# Editing a minibinder against a PadR family regulator

The target is a bacterial PadR family transcriptional regulator.

Target sequence: MDAERRADPDGLLPLTPVALNILLSLADEERHGYGIGVEVRERTGGKMRLGPGTLYGSLKRMVDGGLVEESEGPVEEETDDGRGGYDAGRRRYYRLSGFGERVLAAELERLDGVMRTAQAKGYFPSRRGASSPGEA

Starting binder sequence: MKEMVDELLSMMRDPKATNKEVMAMLRRVVKKFGVDPAFEKYLDEIMALMHKRGIDPQDLAEALEEAKKAHQ

This is the structural model for those sequences.
Amino acid sequence: MDAERRADPDGLLPLTPVALNILLSLADEERHGYGIGVEVRERTGGKMRLGPGTLYGSLKRMVDGGLVEESEGPVEEETDDGRGGYDAGRRRYYRLSGFGERVLAAELERLDGVMRTAQAKGYFPSRRGASSPGEA
Amino acid sequence: MKEMVDELLSMMRDPKATNKEVMAMLRRVVKKFGVDPAFEKYLDEIMALMHKRGIDPQDLAEALEEAKKAHQ
Repeated sequence: MDAERRADPDGLLPLTPVALNILLSLADEERHGYGIGVEVRERTGGKMRLGPGTLYGSLKRMVDGGLVEESEGPVEEETDDGRGGYDAGRRRYYRLSGFGERVLAAELERLDGVMRTAQAKGYFPSRRGASSPGEA
Repeated sequence: MKEMVDELLSMMRDPKATNKEVMAMLRRVVKKFGVDPAFEKYLDEIMALMHKRGIDPQDLAEALEEAKKAHQ
């Protein structure tokens, strides 16, 4: 059961929007939990605000499911949250596991298929009628 | 609720307040209001101020979890 879940990312699809956006926040670098929440909120234009219960509950489930790993993060002397020079003594950082990377890739492929189907049927998200990326 | 949350936020901005004092006040506020949907609108600011003070927001998540368990 566990090996099957870790070997077959399709078994975890579809991801919830929360899970998808947390994995995306970790696609380019590891982050502590606060940084994950900020990245998701900023990237979604404020539409997805992860409260601490949802955020840390989701991270726990993803760690338990092998999608995300806890790590120590960068060197202690580095700024971790934009504070400049602050030495964080109680931080947990998170990173994608190898399985988490495969799950994210599989979900993105699934969504690309959804998008291709919509385009084939003549349904496009309007570039001019949807939310404008710089306005909100 | 707003009055207690405003006191908490003021304490979190006060450089004279210790992180221990801040967390004690935070736990009281969350115990009282943590399951109230109206409290959710303060969570972003609370987390930002915790971050500025070097307090891991996991401590807030734990306090919220405790409040939910007590409500059940």

Every structure here is computed, and every outcome comes from comparing predicted interfaces rather than from measurement.

## Binder helices 3 and 4

Q: Binder Asp44 forms a salt bridge with target Arg41, and binder Ala61 rests against target Pro52 and Tyr56. What does Asp44Val + Ala61Ile do?

A: Predicted affinity is lower, so the starting design remains the incumbent, the best so far and the base for the next mutant. No reliable binding arrangement emerges. The lost charge or the added bulk could be responsible.

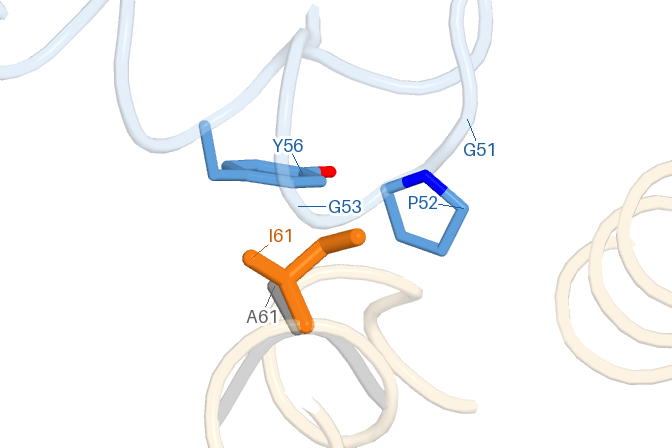
Ala61Ile laid onto the earlier pose near target Pro52 and Tyr56, with the old side chain gray, the new one orange and target residues blue. In every panel, a dashed line is a polar contact in that particular model; the text goes by what most predictions agree on, which may be fewer bonds.

Q: What about Asp44Gln + His51Leu, which replaces the same aspartate and a histidine lying against target Tyr34?

A: The pair is predicted to be very harmful and is dropped. The binder cannot be placed with confidence. Both mutants lacking Asp44 do poorly, which suggests its charge matters, but each also carries another edit.

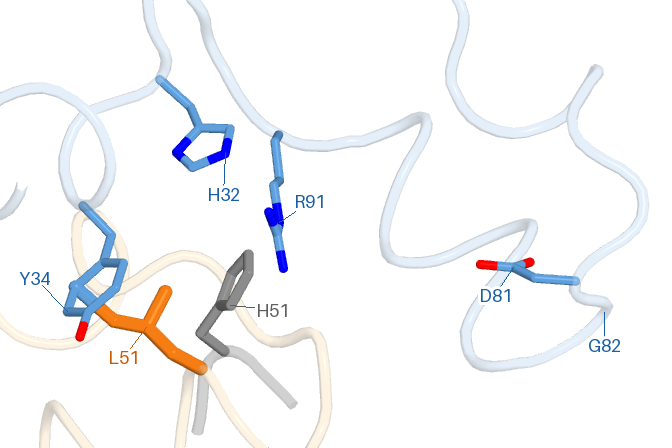
His51Leu beside target His32, Tyr34 and Arg91.

Q: Binder Leu43 and Leu60 both touch target Pro52. How does Leu43Glu + Leu60Phe fare?

A: The modelled interaction gets stronger, and this mutant becomes the incumbent. Both new side chains still meet target Pro52. Aromatic rings often stack well on proline, and glutamate can offer its carbon stem while leaving its charge exposed, but neither edit can be credited alone.

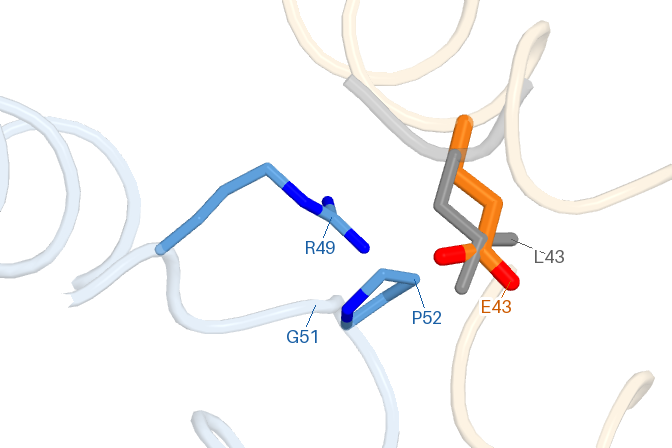
Leu43Glu beside target Arg49, Gly51 and Pro52.

## Binder helix 2 and the loops

Q: Binder Lys20 only grazes target Gly84. What follows from reversing its charge with Lys20Glu?

A: Predicted affinity is about the same, and the incumbent stays. The binder shifts, leaving Glu20 in faint contact with target Tyr86. This position probably lies too near the rim for its charge to count.

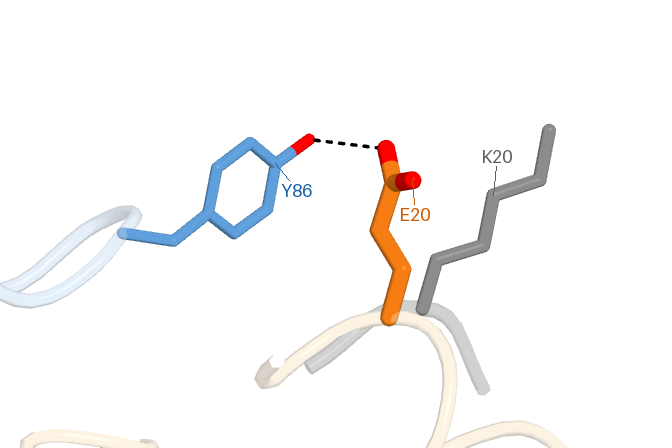
Lys20Glu near target Tyr86.

Q: Binder Asn19 leans on target Tyr86, while binder Asp56 brushes target Tyr56 and Arg92. What happens with Asn19Ile + Asp56Thr?

A: The modelled interaction gets much weaker, and the edits are discarded. There is no dependable pose to explain why. Both new side chains branch close to the backbone, which might strain these junctions between loop and helix.

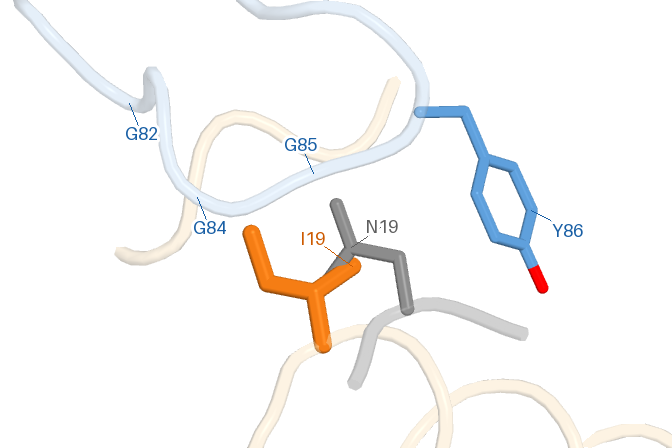
Asn19Ile near target Gly84, Gly85 and Tyr86.

Q: How does Thr18Ser + Asn19Asp compare, changing a threonine with no steady target contact and that same asparagine on target Tyr86?

A: It is predicted to be harmless, but brings no gain and is not kept. Neither new residue holds a steady contact, while binder Asp56 gains a hydrogen bond to the backbone of target Arg92. The contact made by binder Asn19 seems dispensable, unless the new bond offsets its loss.

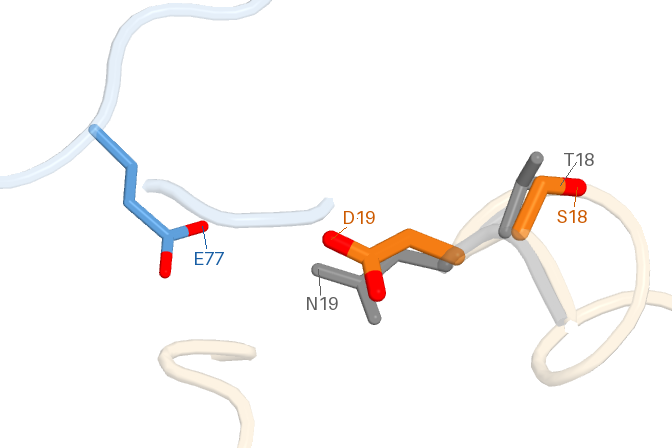
Thr18Ser + Asn19Asp with target Glu77, the old binder laid onto the new pose.

## Around the turn between binder helices 3 and 4

Q: Binder Met1 has no lasting contact with the target, and binder Pro57 sits against target Tyr56. What does Met1Pro + Pro57Thr do?

A: Predicted affinity is much higher, making this the new incumbent. Binder Pro1 has no steady partner either, but Thr57 touches target Tyr34 and hydrogen bonds to target Tyr56. Nearby, the backbone of binder Gln58 also bonds to target Tyr56, and binder Asp56 meets target Arg91 and bonds to the backbone of target Arg92.

Thr57 is the likelier contributor. Unlike proline, threonine has a hydroxyl, which suits a tyrosine patch that is both aromatic and polar.

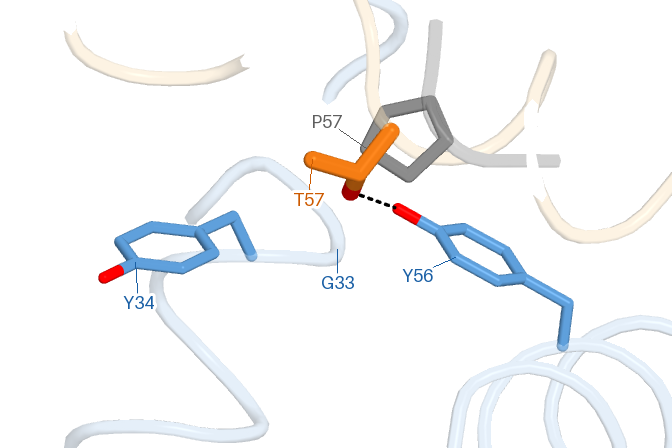
Pro57Thr beside target Tyr34 and Tyr56.

Q: Binder Asp56 now also forms a salt bridge with target Arg92, whereas binder Asp14 has no steady target contact. What comes of neutralizing both with Asp14Asn + Asp56Asn?

A: The pair is predicted to be harmful, so the incumbent holds. Asn56 only skims target Ala88, and binder Gln58 loses its packing against target Arg92, although binder Thr57 gains packing against target Tyr56. The loop may be seated less well, but the effects of the two edits cannot be separated.

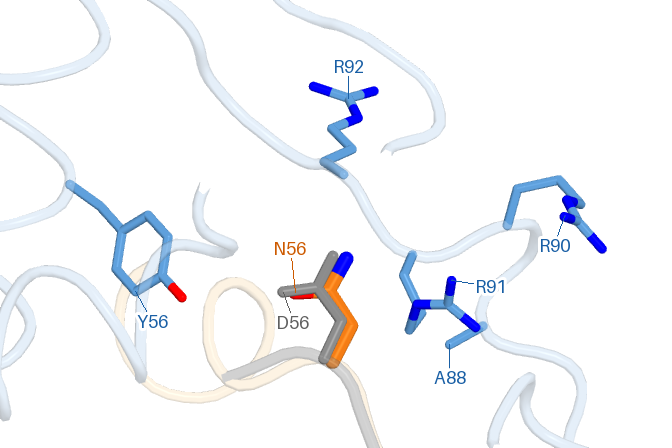
Asp56Asn near target Ala88, Arg91 and Arg92.

Q: Binder His51 lies against target Tyr34 and hydrogen bonds to target Arg91. What is the effect of His51Trp?

A: The modelled interaction gets weaker, and histidine stays. Tryptophan touches target His32, Tyr34 and Arg91, but without the hydrogen bond. Binder Asp56 loses its packing on target Arg91 and its bond to the target Arg92 backbone, and the binder Gln58 backbone lets go of target Tyr56. The larger ring probably disturbs the polar network around it.

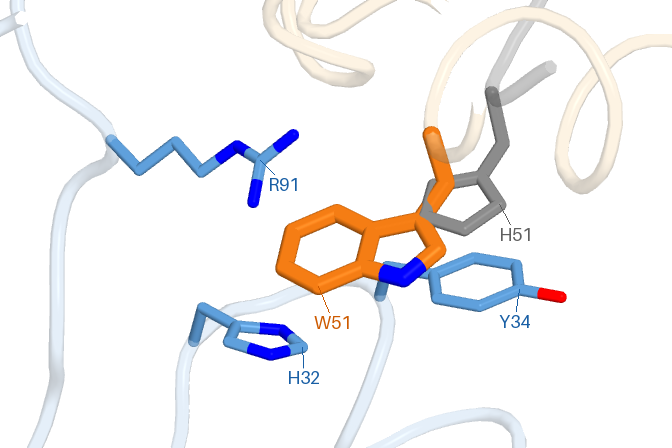
His51Trp beside target His32, Tyr34 and Arg91.

Q: What does Asp56Pro do alone, replacing the aspartate that engages target Arg91 and Arg92?

A: Predicted affinity hardly changes, and the edit is not adopted. Pro56 merely grazes target Tyr86, and binder His51 loses its hydrogen bond to target Arg91. Neither that bond nor the salt bridge appears essential, so lost charge at binder position 56 cannot by itself explain the earlier setbacks. Proline may compensate by stiffening the loop.

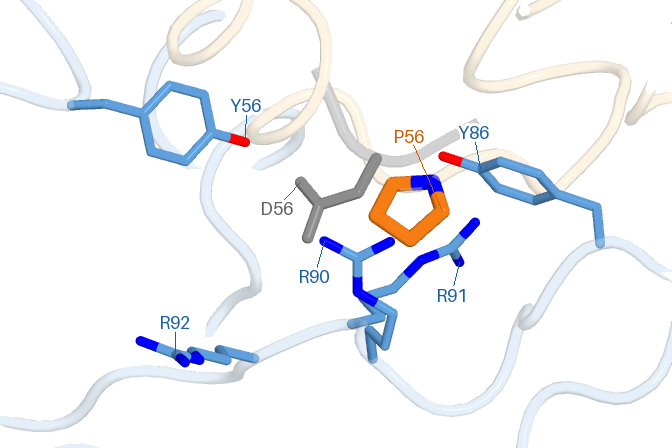
Asp56Pro near target Tyr86, Arg91 and Arg92.

Q: Binder Thr57 touches target Tyr34 and bonds to target Tyr56. What if Thr57Pro restores the original residue while binder Pro1 remains?

A: Predicted affinity is lower, so threonine is retained. Proline rests on target Tyr56, but the hydrogen bonds to that tyrosine from binder positions 57 and 58 disappear. This isolates Thr57 as a contributor to the earlier gain, probably through those bonds.

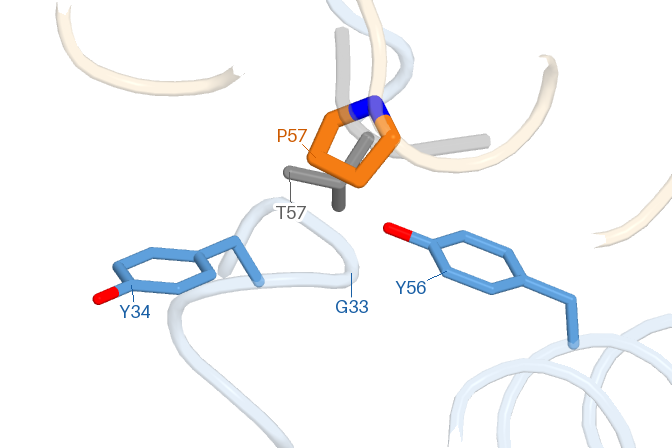
Thr57Pro beside target Tyr34 and Tyr56.

## The helix faces near target Pro52 and Tyr56

Q: Binder Ala61 contacts target Pro52 and Tyr56. How does Ala61Leu fare?

A: It is predicted to be very harmful and is rejected. Leucine reaches the same residues, but the binder moves. Its Phe60 leaves target Pro52, and its Thr57 and Gln58 lose their hydrogen bonds to target Tyr56. There seems to be room for only a small side chain, which also fits the earlier mutant containing Ala61Ile.

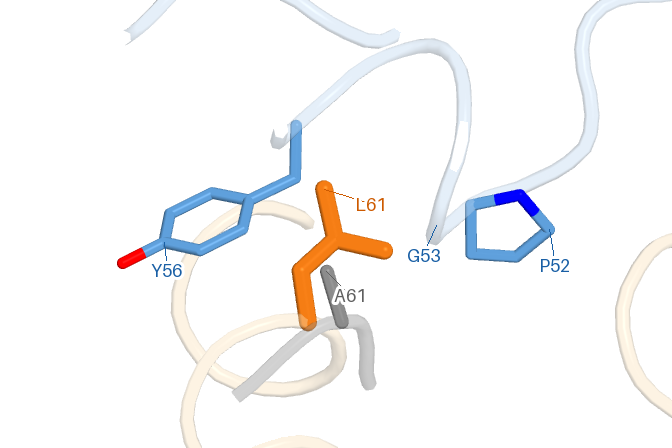
Ala61Leu beside target Pro52, Gly53 and Tyr56.

Q: Binder Glu43, in helix 3, lies against target Pro52. What does Glu43Pro do?

A: The modelled interaction gets far weaker, and glutamate stays. The binder settles differently, with Pro43 on target Arg49 and its Ile46 and Met50 on target Pro52. Binder Thr57 loses both its contact with target Tyr34 and its bond to target Tyr56. Proline cannot donate a backbone hydrogen bond, so it probably distorts the helix.

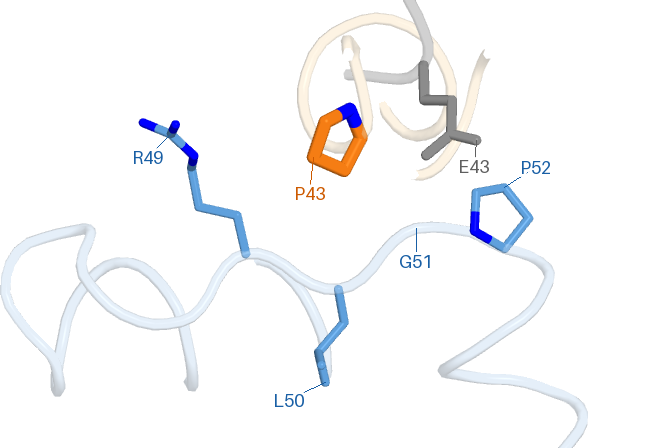
Glu43Pro near target Arg49, Gly51 and Pro52.

Q: Binder Gln58 touches target Tyr56 and Arg92, hydrogen bonds to target Tyr94, and holds target Tyr56 through its backbone. What happens with Gln58Arg?

A: The edit is predicted to be helpful and joins the incumbent. Arginine keeps the contacts with target Tyr56 and trades the bond to target Tyr94 for a salt bridge with target Glu70. That pairing apparently outweighs the nearby positive charge of target Arg92. Elsewhere, the backbone of binder Lys16 gains a hydrogen bond to target Arg83.

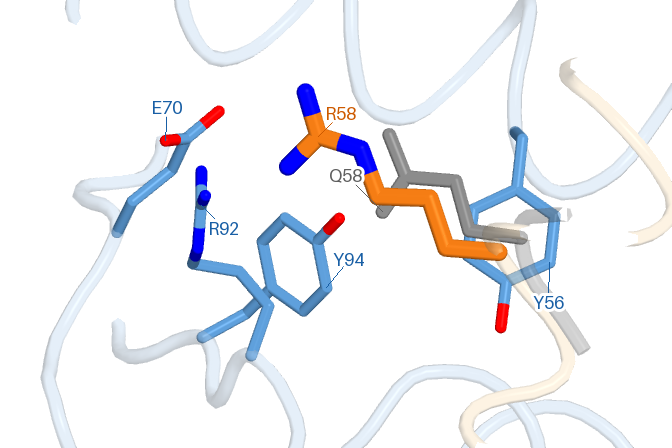
Gln58Arg among target Tyr56, Glu70, Arg92 and Tyr94.

## Around target Arg83 and Tyr86

Q: Binder Pro15 makes only glancing contact with target Arg83. What does Pro15Arg change?

A: The modelled interaction is about as strong as before, and the incumbent stands. Arg15 finds no steady partner. Binder Lys16 and Thr18 lose their contacts with target Arg83, and binder Asp59 its hydrogen bond to target Tyr86, suggesting that these contribute little.

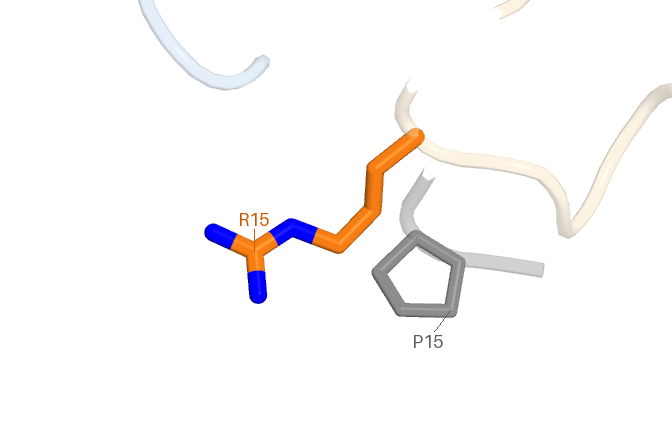
Pro15Arg, with no target residue close enough to be drawn.

Q: Binder Lys16 bonds to target Arg83 through its backbone, and binder Leu64 rests on target Pro52. How does Lys16Thr + Leu64Pro fare?

A: Predicted affinity is much lower, and the mutant is set aside. No trustworthy pose is found. Leu64Pro is the likelier cause, since it replaces a hydrophobic contact residue with a helix breaker inside helix 4, but it is not tested alone.

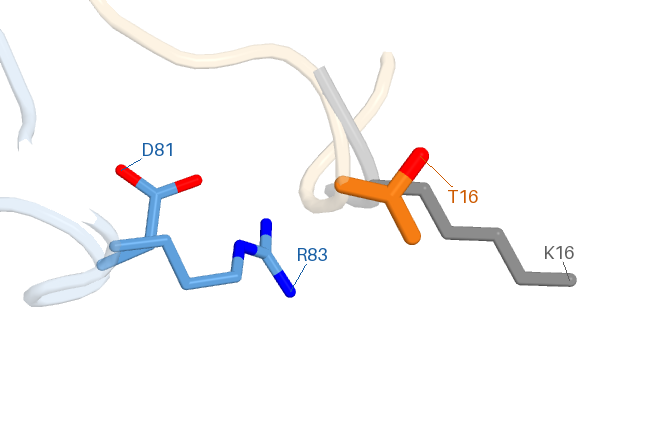
Lys16Thr laid onto the earlier pose near target Asp81 and Arg83.

Q: Binder Lys20 lightly brushes target Gly84, Gly85 and Tyr86. What does Lys20Tyr do?

A: It is predicted to be harmless, with no gain, so lysine stays. Tyr20 only grazes target Tyr86, and binder Lys16 loses its bond to target Arg83. As with glutamate, this rim position seems indifferent to the change.

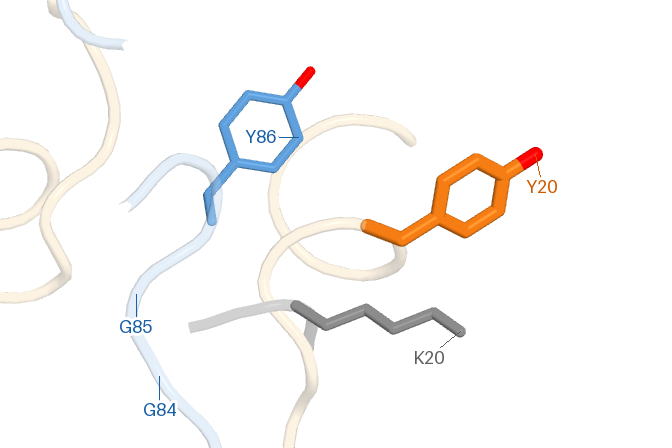
Lys20Tyr near target Gly84, Gly85 and Tyr86.

## The whole interface

The best design overall carries Met1Pro + Leu43Glu + Pro57Thr + Gln58Arg + Leu60Phe. Its interface is confidently modelled, and its predicted affinity is much higher than that of the starting design.

Final binder sequence: PKEMVDELLSMMRDPKATNKEVMAMLRRVVKKFGVDPAFEKYEDEIMALMHKRGIDTRDFAEALEEAKKAHQ

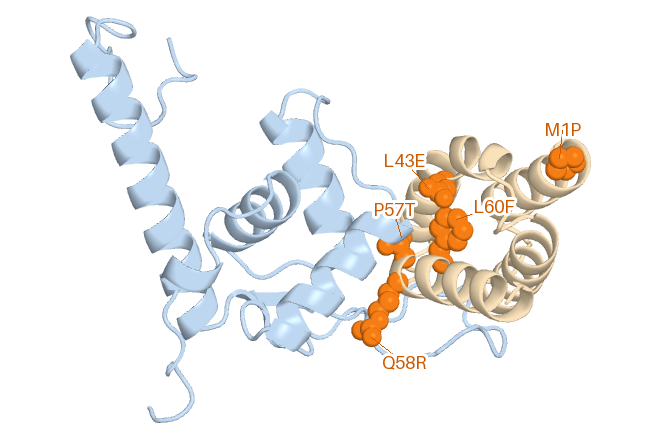
The final complex, with the target pale blue, the binder pale orange and side chains that differ from the start as orange spheres.

The predictions favor a binder whose helices 3 and 4 fit closely around target Tyr34, Pro52 and Tyr56. Binder Met47, Phe60, Leu64 and a small Ala61 give target Pro52 a nonpolar surround, with Glu43 alongside, though Glu43 and Phe60 are supported only as a pair.

The clearest polar preferences in the binder are threonine at 57, hydrogen bonding to target Tyr56, and arginine at 58, reaching target Glu70. Histidine is favored over tryptophan at binder position 51. More tentatively, so is keeping binder Asp44, which pairs with target Arg49 in the final model.

The predictions disfavor extra bulk at binder position 61 and proline at 43, 57 and probably 64. Binder position 56 accepts aspartate or proline, while the mutants containing asparagine or threonine there, each with another edit, fare worse. The edits tried at the rim, around binder positions 15 to 20, offer no predicted gain.